Mutational analysis of a minibinder against an ApeI dehydratase-like protein

The surface covered by the binder comprised a largely hydrophobic stretch of helix, an adjacent strand and several surrounding loops. It belonged to the ApeI dehydratase-like domain-containing protein of Pseudoalteromonas luteoviolacea. All structures and binding effects described here were computed, and none was measured.

Target sequence: MNKEIKIPESQVVTENQQEVVLQLSITADVMYFQGHFPNAPVLPGVVLLDWAVQFAQRYFPFFSAHVMEVQALKFQKVIHPNSQVILNLNKSGDNKVVFRYHSCEGLHGAGRLLF

Starting sequence of the 94-residue minibinder: ENYMKEFLEENPRAQKLVKKVLMSYFGLKEYEKETDELIEKLKKAKTLKEVAKEIKKFFKKVVPKEKILKYRKQLAQLLFGPGLAEIAEKLMNQ

Co-folded model of the target and the binder:
Amino acid sequence: MNKEIKIPESQVVTENQQEVVLQLSITADVMYFQGHFPNAPVLPGVVLLDWAVQFAQRYFPFFSAHVMEVQALKFQKVIHPNSQVILNLNKSGDNKVVFRYHSCEGLHGAGRLLF
Amino acid sequence: ENYMKEFLEENPRAQKLVKKVLMSYFGLKEYEKETDELIEKLKKAKTLKEVAKEIKKFFKKVVPKEKILKYRKQLAQLLFGPGLAEIAEKLMNQ
Repeated sequence: MNKEIKIPESQVVTENQQEVVLQLSITADVMYFQGHFPNAPVLPGVVLLDWAVQFAQRYFPFFSAHVMEVQALKFQKVIHPNSQVILNLNKSGDNKVVFRYHSCEGLHGAGRLLF
Repeated sequence: ENYMKEFLEENPRAQKLVKKVLMSYFGLKEYEKETDELIEKLKKAKTLKEVAKEIKKFFKKVVPKEKILKYRKQLAQLLFGPGLAEIAEKLMNQ
């Protein structure tokens, strides 16, 4: 049985047919550690991408079972352990979702998903 | 010592997403076999230096020379985030 990427605790701030806003509690147990690299916790952009896909599939249930295309990826500010981050999911048309992770520190990650 | 091995070996969703990004986002759809080989090598890489070496070899094989540094930078940011991407890029430039 293969492990899945651990999803952070979330609380819905806004939910309608076009927009979902989630407050995420990013704890250390969802971080990775580079072993011989001096004690730096890592939250890879691919993890943020996977979380966005899973949350989009949860909140917009008429998307296909698979992401068909990923566009406009941007990863900027580091997410620190034990922080609060807002995830915006904005649906466009029948099969597109724009995701943005942000906090008081600024933009952490963004992209567009096609289902 | 390298989280990439753990991340990919235990997470089939992550493997599929990395492949999807390489093939569709970077426009490397005709290089599916090479992409699969890269993913298998990343699953076995034990150090960041080994990861950087495999990424460097992959892009040299599949992209024009003038785009190699841009694509390596973008992939490093995806795989490592902005904090560690600079270190990975330095290793790829050796």

The binder's first two helices lay against the target helix bearing Val46 and Asp50, while its fifth and sixth helices reached the target loop around Phe75. Each trial mutated the best design so far, termed the incumbent, and was compared with it.

The first trial introduced E1L at the binder's N-terminus, where Glu1 formed a backbone hydrogen bond with target Gly35. In silico, the mutation lowered affinity. Leu1 only grazed target His36, and binder Tyr3 lost its backbone bond to target Gln34. A hydrophobic terminus may have sat poorly against this loop.

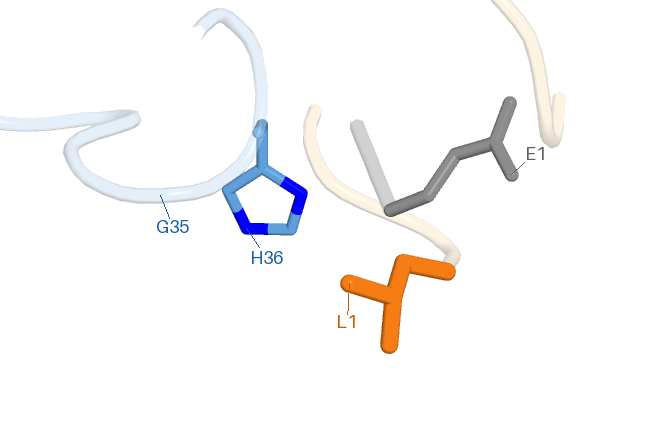
E1L near target Gly35 and His36, with the old side chain in gray, the new one in orange and target residues in blue. These views use one predicted model apiece and draw its polar contacts as dashes; only those that persist from model to model count as bonds in the text.

The binder was next altered by R13S in helix 2, where Arg13 formed a salt bridge with target Asp50 and rested against target Gln54. Its predicted grip loosened. Ser13 scarcely reached Asp50, suggesting that the site needed the length and positive charge of arginine.

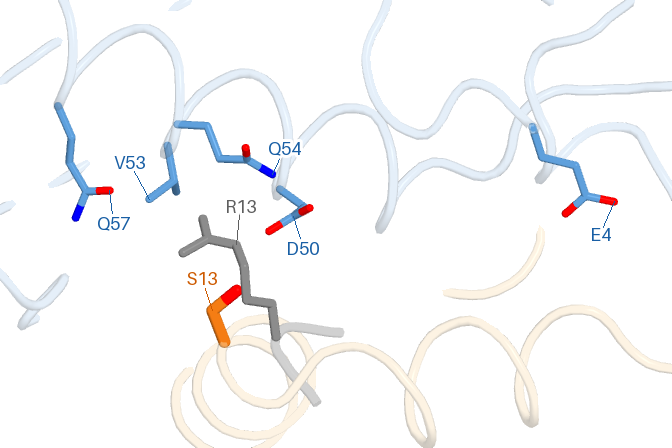
R13S with target Asp50, Val53 and Gln54.

A14G removed a helix 2 methyl group that lightly touched target Ile5 and Val46. Under this mutation, the modelled interface became weaker. Gly14 kept no stable contact, and the binder's N-terminal hydrogen bonds to target Gln34 and Gly35 disappeared. Glycine probably cost both packing and helical stability.

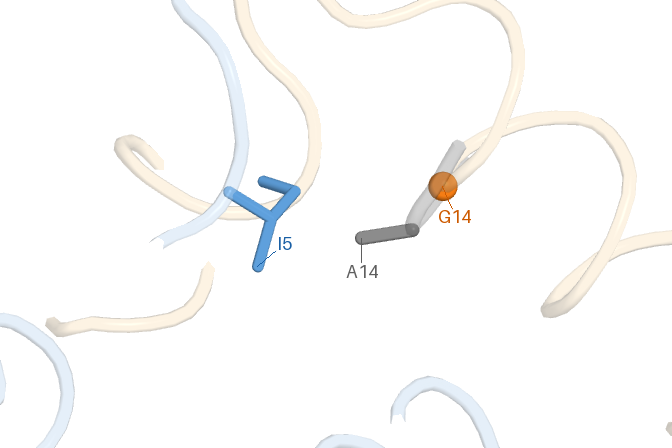
A14G beside target Ile5.

The fourth trial combined N11D/P82V. Binder Asn11, in the loop after helix 1, had hydrogen-bonded to the backbone of target Ile5, and Pro82 in helix 6 had lain against target Gln76 and Val78. In this variant, the computed interaction was greatly weakened. The binder shifted, with Asp11 moving to target Met31 and Val82 adding contact with target Phe75. Aspartate lacks the amide donor of asparagine, and valine the rigid ring of proline, so either change could have been responsible.

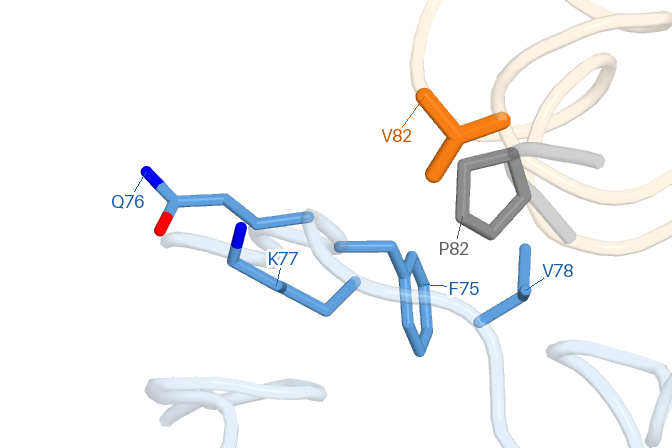
P82V with target Phe75, Gln76, Lys77 and Val78.

L78D/P82E replaced the same proline together with Leu78 of helix 5, which contacted target Gly45, Val46 and Phe75 and formed backbone bonds to Gly45 and Val46. The pair was predicted to lower affinity. In a shifted pose, Asp78 met target Leu73 instead, while Glu82 only skimmed the target loop. Carboxylates plausibly suited this nonpolar patch poorly, although their effects were not separated.

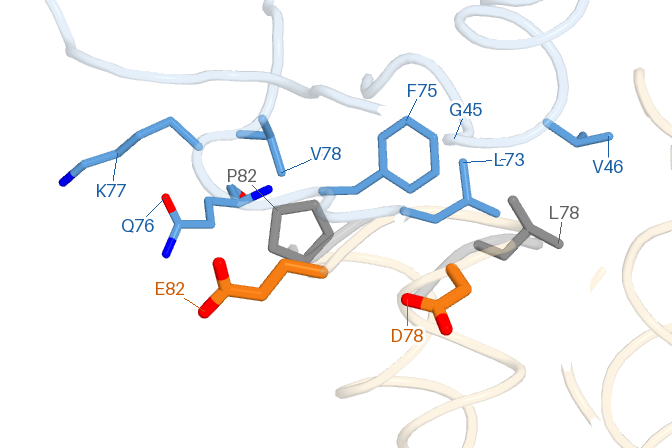
L78D/P82E with target Gly45, Val46, Leu73 and Phe75 through Val78.

E1Q altered the terminal glutamate whose backbone bonded to target Gly35. The binder's modelled grip stayed about as it was, and the starting design remained the incumbent. Gln1 brushed target Gln34, Gly35 and His36 without that bond. Comparison with leucine suggested that polarity mattered more here than charge.

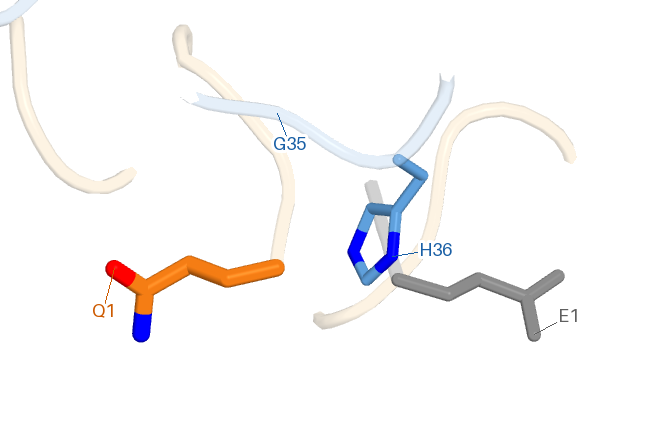
E1Q beside target Gly35 and His36.

The seventh trial introduced Y3F/Y25A. In helix 1, Tyr3 lay against target Tyr32, Val42 and Pro44. In helix 2, Tyr25 covered target Gln71 through Leu73 and hydrogen-bonded to the Leu73 backbone. Under these mutations, the predicted interface became stronger, and the variant became the incumbent. Phe3 settled among target Phe33, His36 and Phe37, while Ala25 lightly met target Val70. Binder Ser24 gained contact with target Glu69, and binder Gln74 now bonded to the Leu73 backbone. Phenylalanine may have suited the aromatic loop, or alanine may have let helix 2 approach the strand, but neither mutation was tested alone.

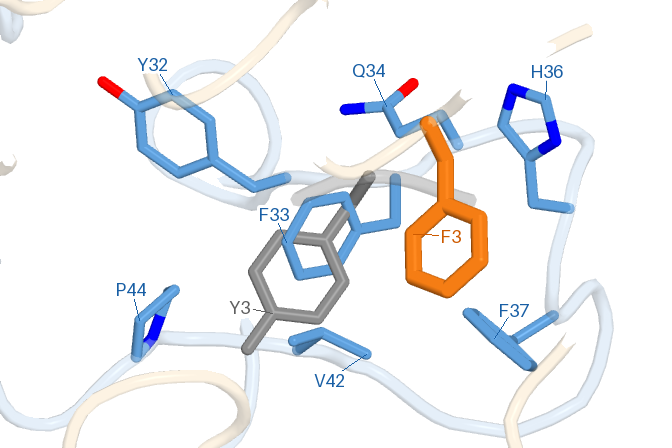
Y3F with target Tyr32, Phe33, His36, Phe37, Val42 and Pro44.

On this new background, P82M replaced the proline resting on target Gln76 and Val78. In silico, affinity fell sharply. The pose shifted, placing Met82 on target Val46, which lost its contacts with binder Ala14, Leu17 and Val18. The compact, constrained proline had probably helped to keep helix 6 in position, consistent with the earlier paired substitutions.

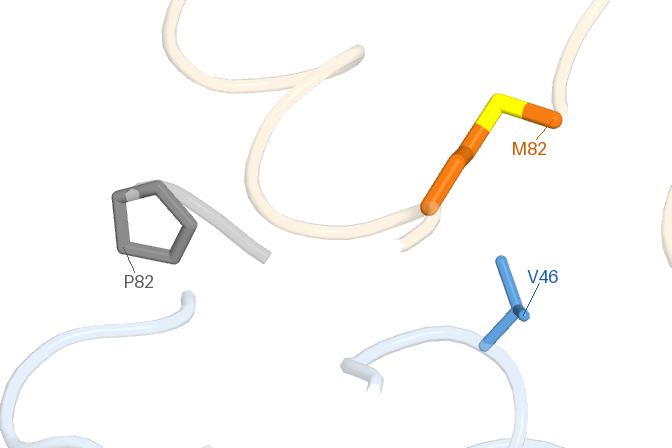
P82M and target Val46, with the old binder superimposed on the new pose.

The binder was then altered by K20M in helix 2, where Lys20 leaned on target Met68. Its computed grip was essentially unchanged, and lysine was retained. Met20 touched target Val67 as well as Met68, presumably standing in for the aliphatic portion of lysine without adding much.

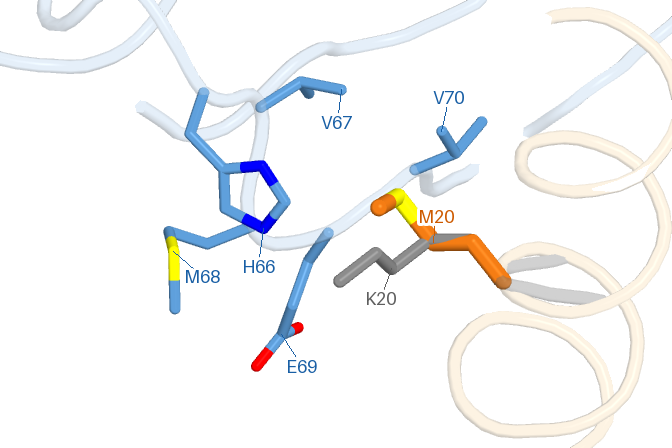
K20M alongside target His66 through Val70.

A14E/L78Y changed binder residues that both contacted target Val46, with Leu78 also touching target Phe75. Under this pair, the modelled interface became much weaker. Glu14 lay near the like charge of target Asp50, Tyr78 turned to target Leu73, and the shifted binder lost the packing of its Leu17 and Val18 against Val46. Charge repulsion and excess bulk were both plausible causes.

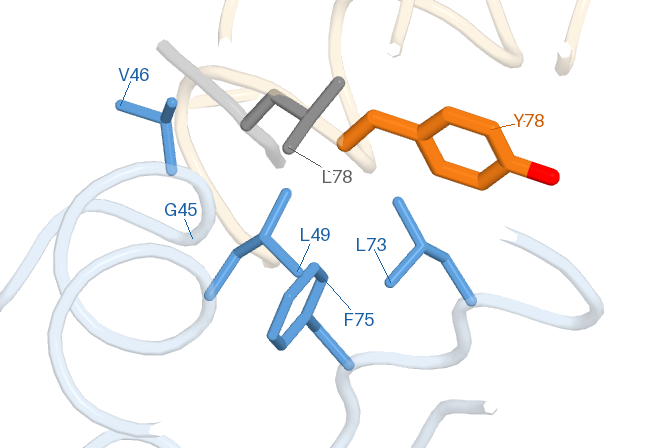
L78Y with target Gly45, Val46, Leu49, Leu73 and Phe75.

The eleventh trial made S24T in helix 2, where Ser24 touched target Glu69. In this variant, the predicted interaction was strengthened, and the mutation joined Y3F/Y25A in the incumbent. Thr24 kept that contact and added a hydrogen bond to the backbone of target Val70. Farther away, binder Glu10 and Pro12 regained contact with target Lys3 and Asn2, respectively. The branching methyl group may have held the hydroxyl in an orientation suited to the strand.

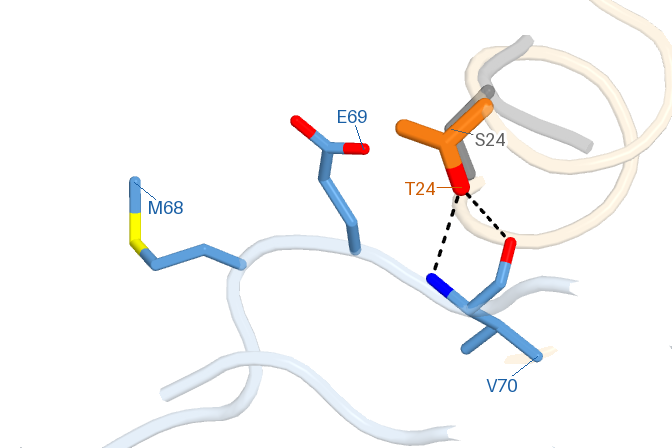
S24T with target Met68, Glu69 and Val70.

E10V/K20R replaced Glu10 of helix 1, whose backbone bonded to target Lys3, and Lys20, which lay on target Met68. The pair was expected to lower affinity severely. The binder adopted a different pose, with Val10 against target Gly35 and Arg20 in a salt bridge with target Asp50. Arginine may have competed for the usual partner of binder Arg13, although valine could equally have disturbed helix 1.

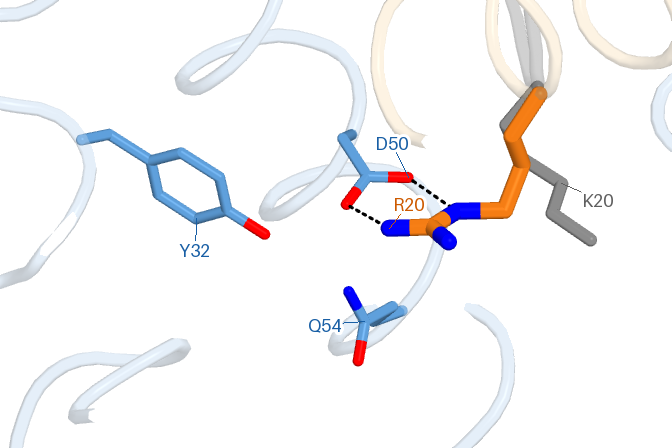
K20R with target Tyr32, Asp50 and Gln54, the old binder overlaid on the new pose.

E9L altered a helix 1 glutamate that made only glancing contact with target Asn2. The binder's predicted grip loosened markedly. Leu9 found no lasting partner, and binder Phe3 lost the contacts with target Tyr32, Gln34 and Val42 that it made in the incumbent. The contacts at position 9 did not explain so large an effect.

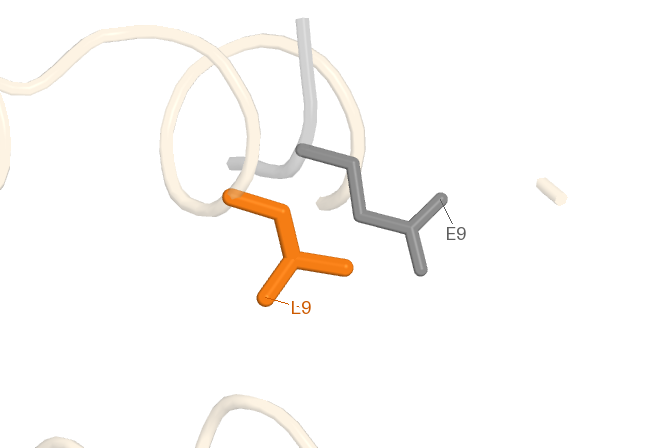
E9L, with no target residue near enough to be drawn.

In T24N/Q77I, the threonine bonded to target Val70 was replaced along with Gln77 of helix 5, which hydrogen-bonded to the backbones of target Gly45 and Phe75. Under these mutations, the computed interface became far weaker. The pose shifted, Asn24 merely grazed target Val67 and Met68, and Ile77 kept only the packing against Phe75. Lost hydrogen bonding at either site was a likely cause, since asparagine has a different reach from threonine and the isoleucine side chain has no polar group.

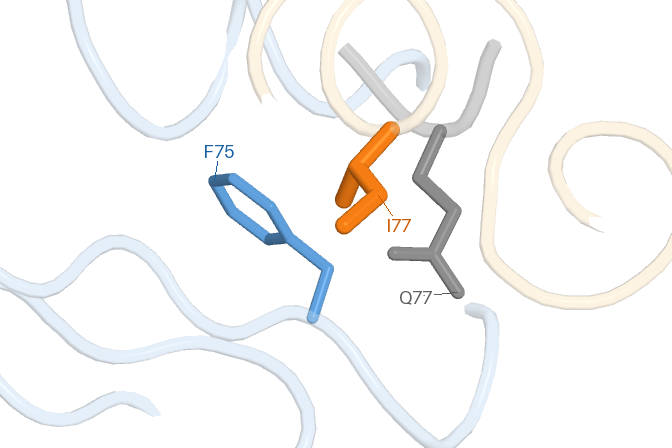
Q77I beside target Phe75.

L17N/Q77T changed the same glutamine together with Leu17 of helix 2, which sat on target Val46, Leu49 and Asp50. In this variant, the modelled interaction was greatly weakened. Asn17 retained only Leu49, and Thr77 touched target Phe75 without the former hydrogen bonds. An amide probably fitted the hydrophobic helix face poorly, and threonine may have been too short to replace glutamine, but their shares remained unresolved.

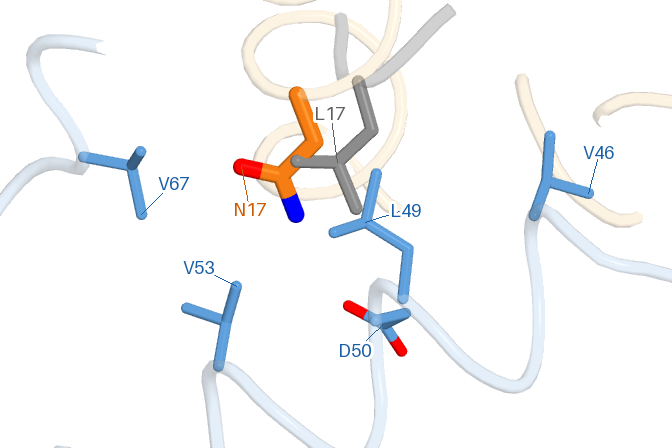
L17N with target Val46, Leu49, Asp50, Val53 and Val67.

E1V returned to the binder's terminal glutamate, which now rested against target Gly35. In silico, the mutation reduced affinity substantially. Val1 hardly touched target Gln34 and Gly35, and the backbone bonds from binder Phe3 to target Gln34 and from binder Glu10 to target Lys3 were lost. Together with the leucine and glutamine variants, this pointed to a preference for a polar terminus.

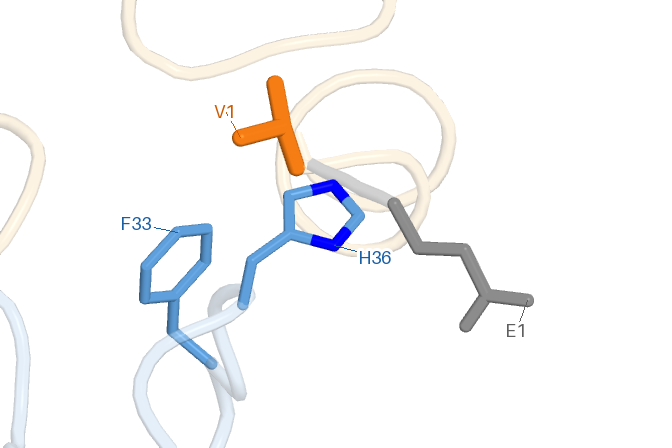
E1V with target Phe33 and His36, the old binder superimposed on the new pose.

The binder was next altered by E10G, at the helix 1 residue whose backbone bonded to target Lys3. Its computed grip became much looser. Gly10 held no stable contact, and binder Phe3 moved from target Tyr32 and Val42 toward target Phe37. Although the original bond involved only the main chain, it may have depended on a well-formed helix, which glutamate supports better than glycine or valine.

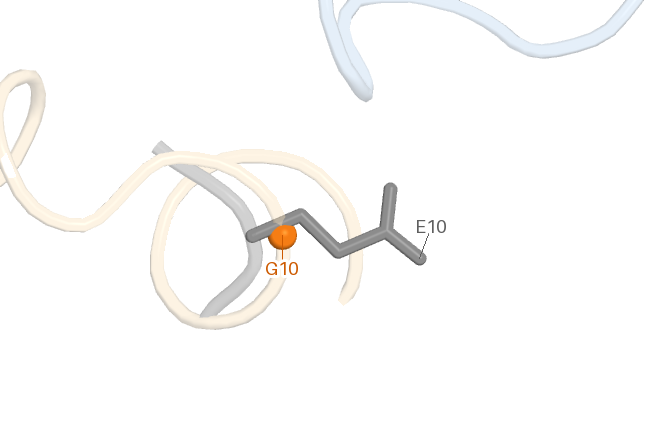
E10G, with the old binder overlaid on the new pose and no target residue close enough to be drawn.

R13L/P82T replaced the arginine paired with target Asp50 and the proline against target Gln76 and Val78. Under this combination, the predicted interface became far weaker. The binder took up a different pose, with Leu13 against target Lys6, Met31 and Tyr32, and Thr82 against target Phe75 and Gln76. Both positions had been sensitive to single mutations, so both changes may have contributed.

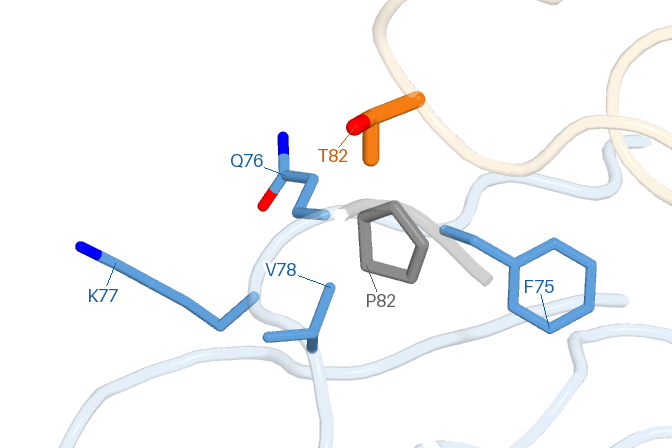
P82T with target Phe75, Gln76, Lys77 and Val78.

The best design overall carried Y3F/S24T/Y25A. It was predicted to bind far better than the starting design, and its interface was modelled with confidence.

Final sequence: ENFMKEFLEENPRAQKLVKKVLMTAFGLKEYEKETDELIEKLKKAKTLKEVAKEIKKFFKKVVPKEKILKYRKQLAQLLFGPGLAEIAEKLMNQ

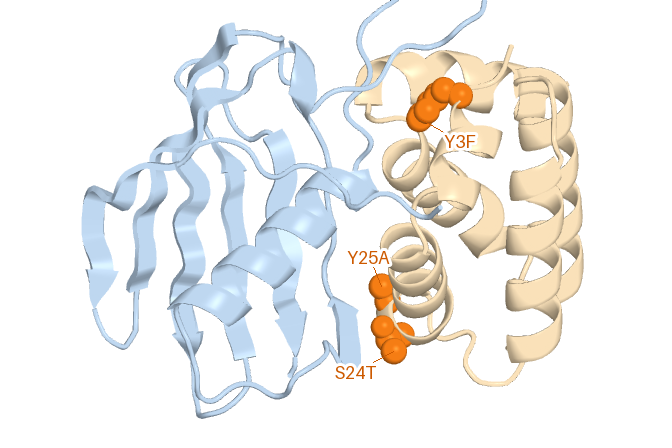
The final complex, with the target in pale blue, the binder in pale orange and the side chains differing from the start as orange spheres.

Taken together, the predictions favored a binder that covered target Val46 and its neighbors with nonpolar side chains, supplied here by Phe7, Ala14, Leu17, Val18 and Leu78. Beside this core, they favored a long, positively charged residue at binder position 13 to pair with target Asp50, and proline at position 82 against target Gln76 and Val78. Exposed target backbone appeared to reward well-placed polar groups, most clearly binder Thr24 at target Val70 and, less certainly, binder Gln77 at target Phe75. Phenylalanine at binder position 3 and a small residue at position 25 were favored as a pair, while position 20 accepted either lysine or methionine against target Met68.

The predictions disfavored glycine at binder positions 10 and 14, hydrophobic replacements for Glu1 and Glu9, and every variant lacking Pro82. Paired mutations also argued, more tentatively, against acidic residues near target Asp50 and against polar or oversized side chains in the hydrophobic core. New contacts gained by displacing the binder never improved its predicted affinity, whereas the favored mutations refined the fit of the existing pose.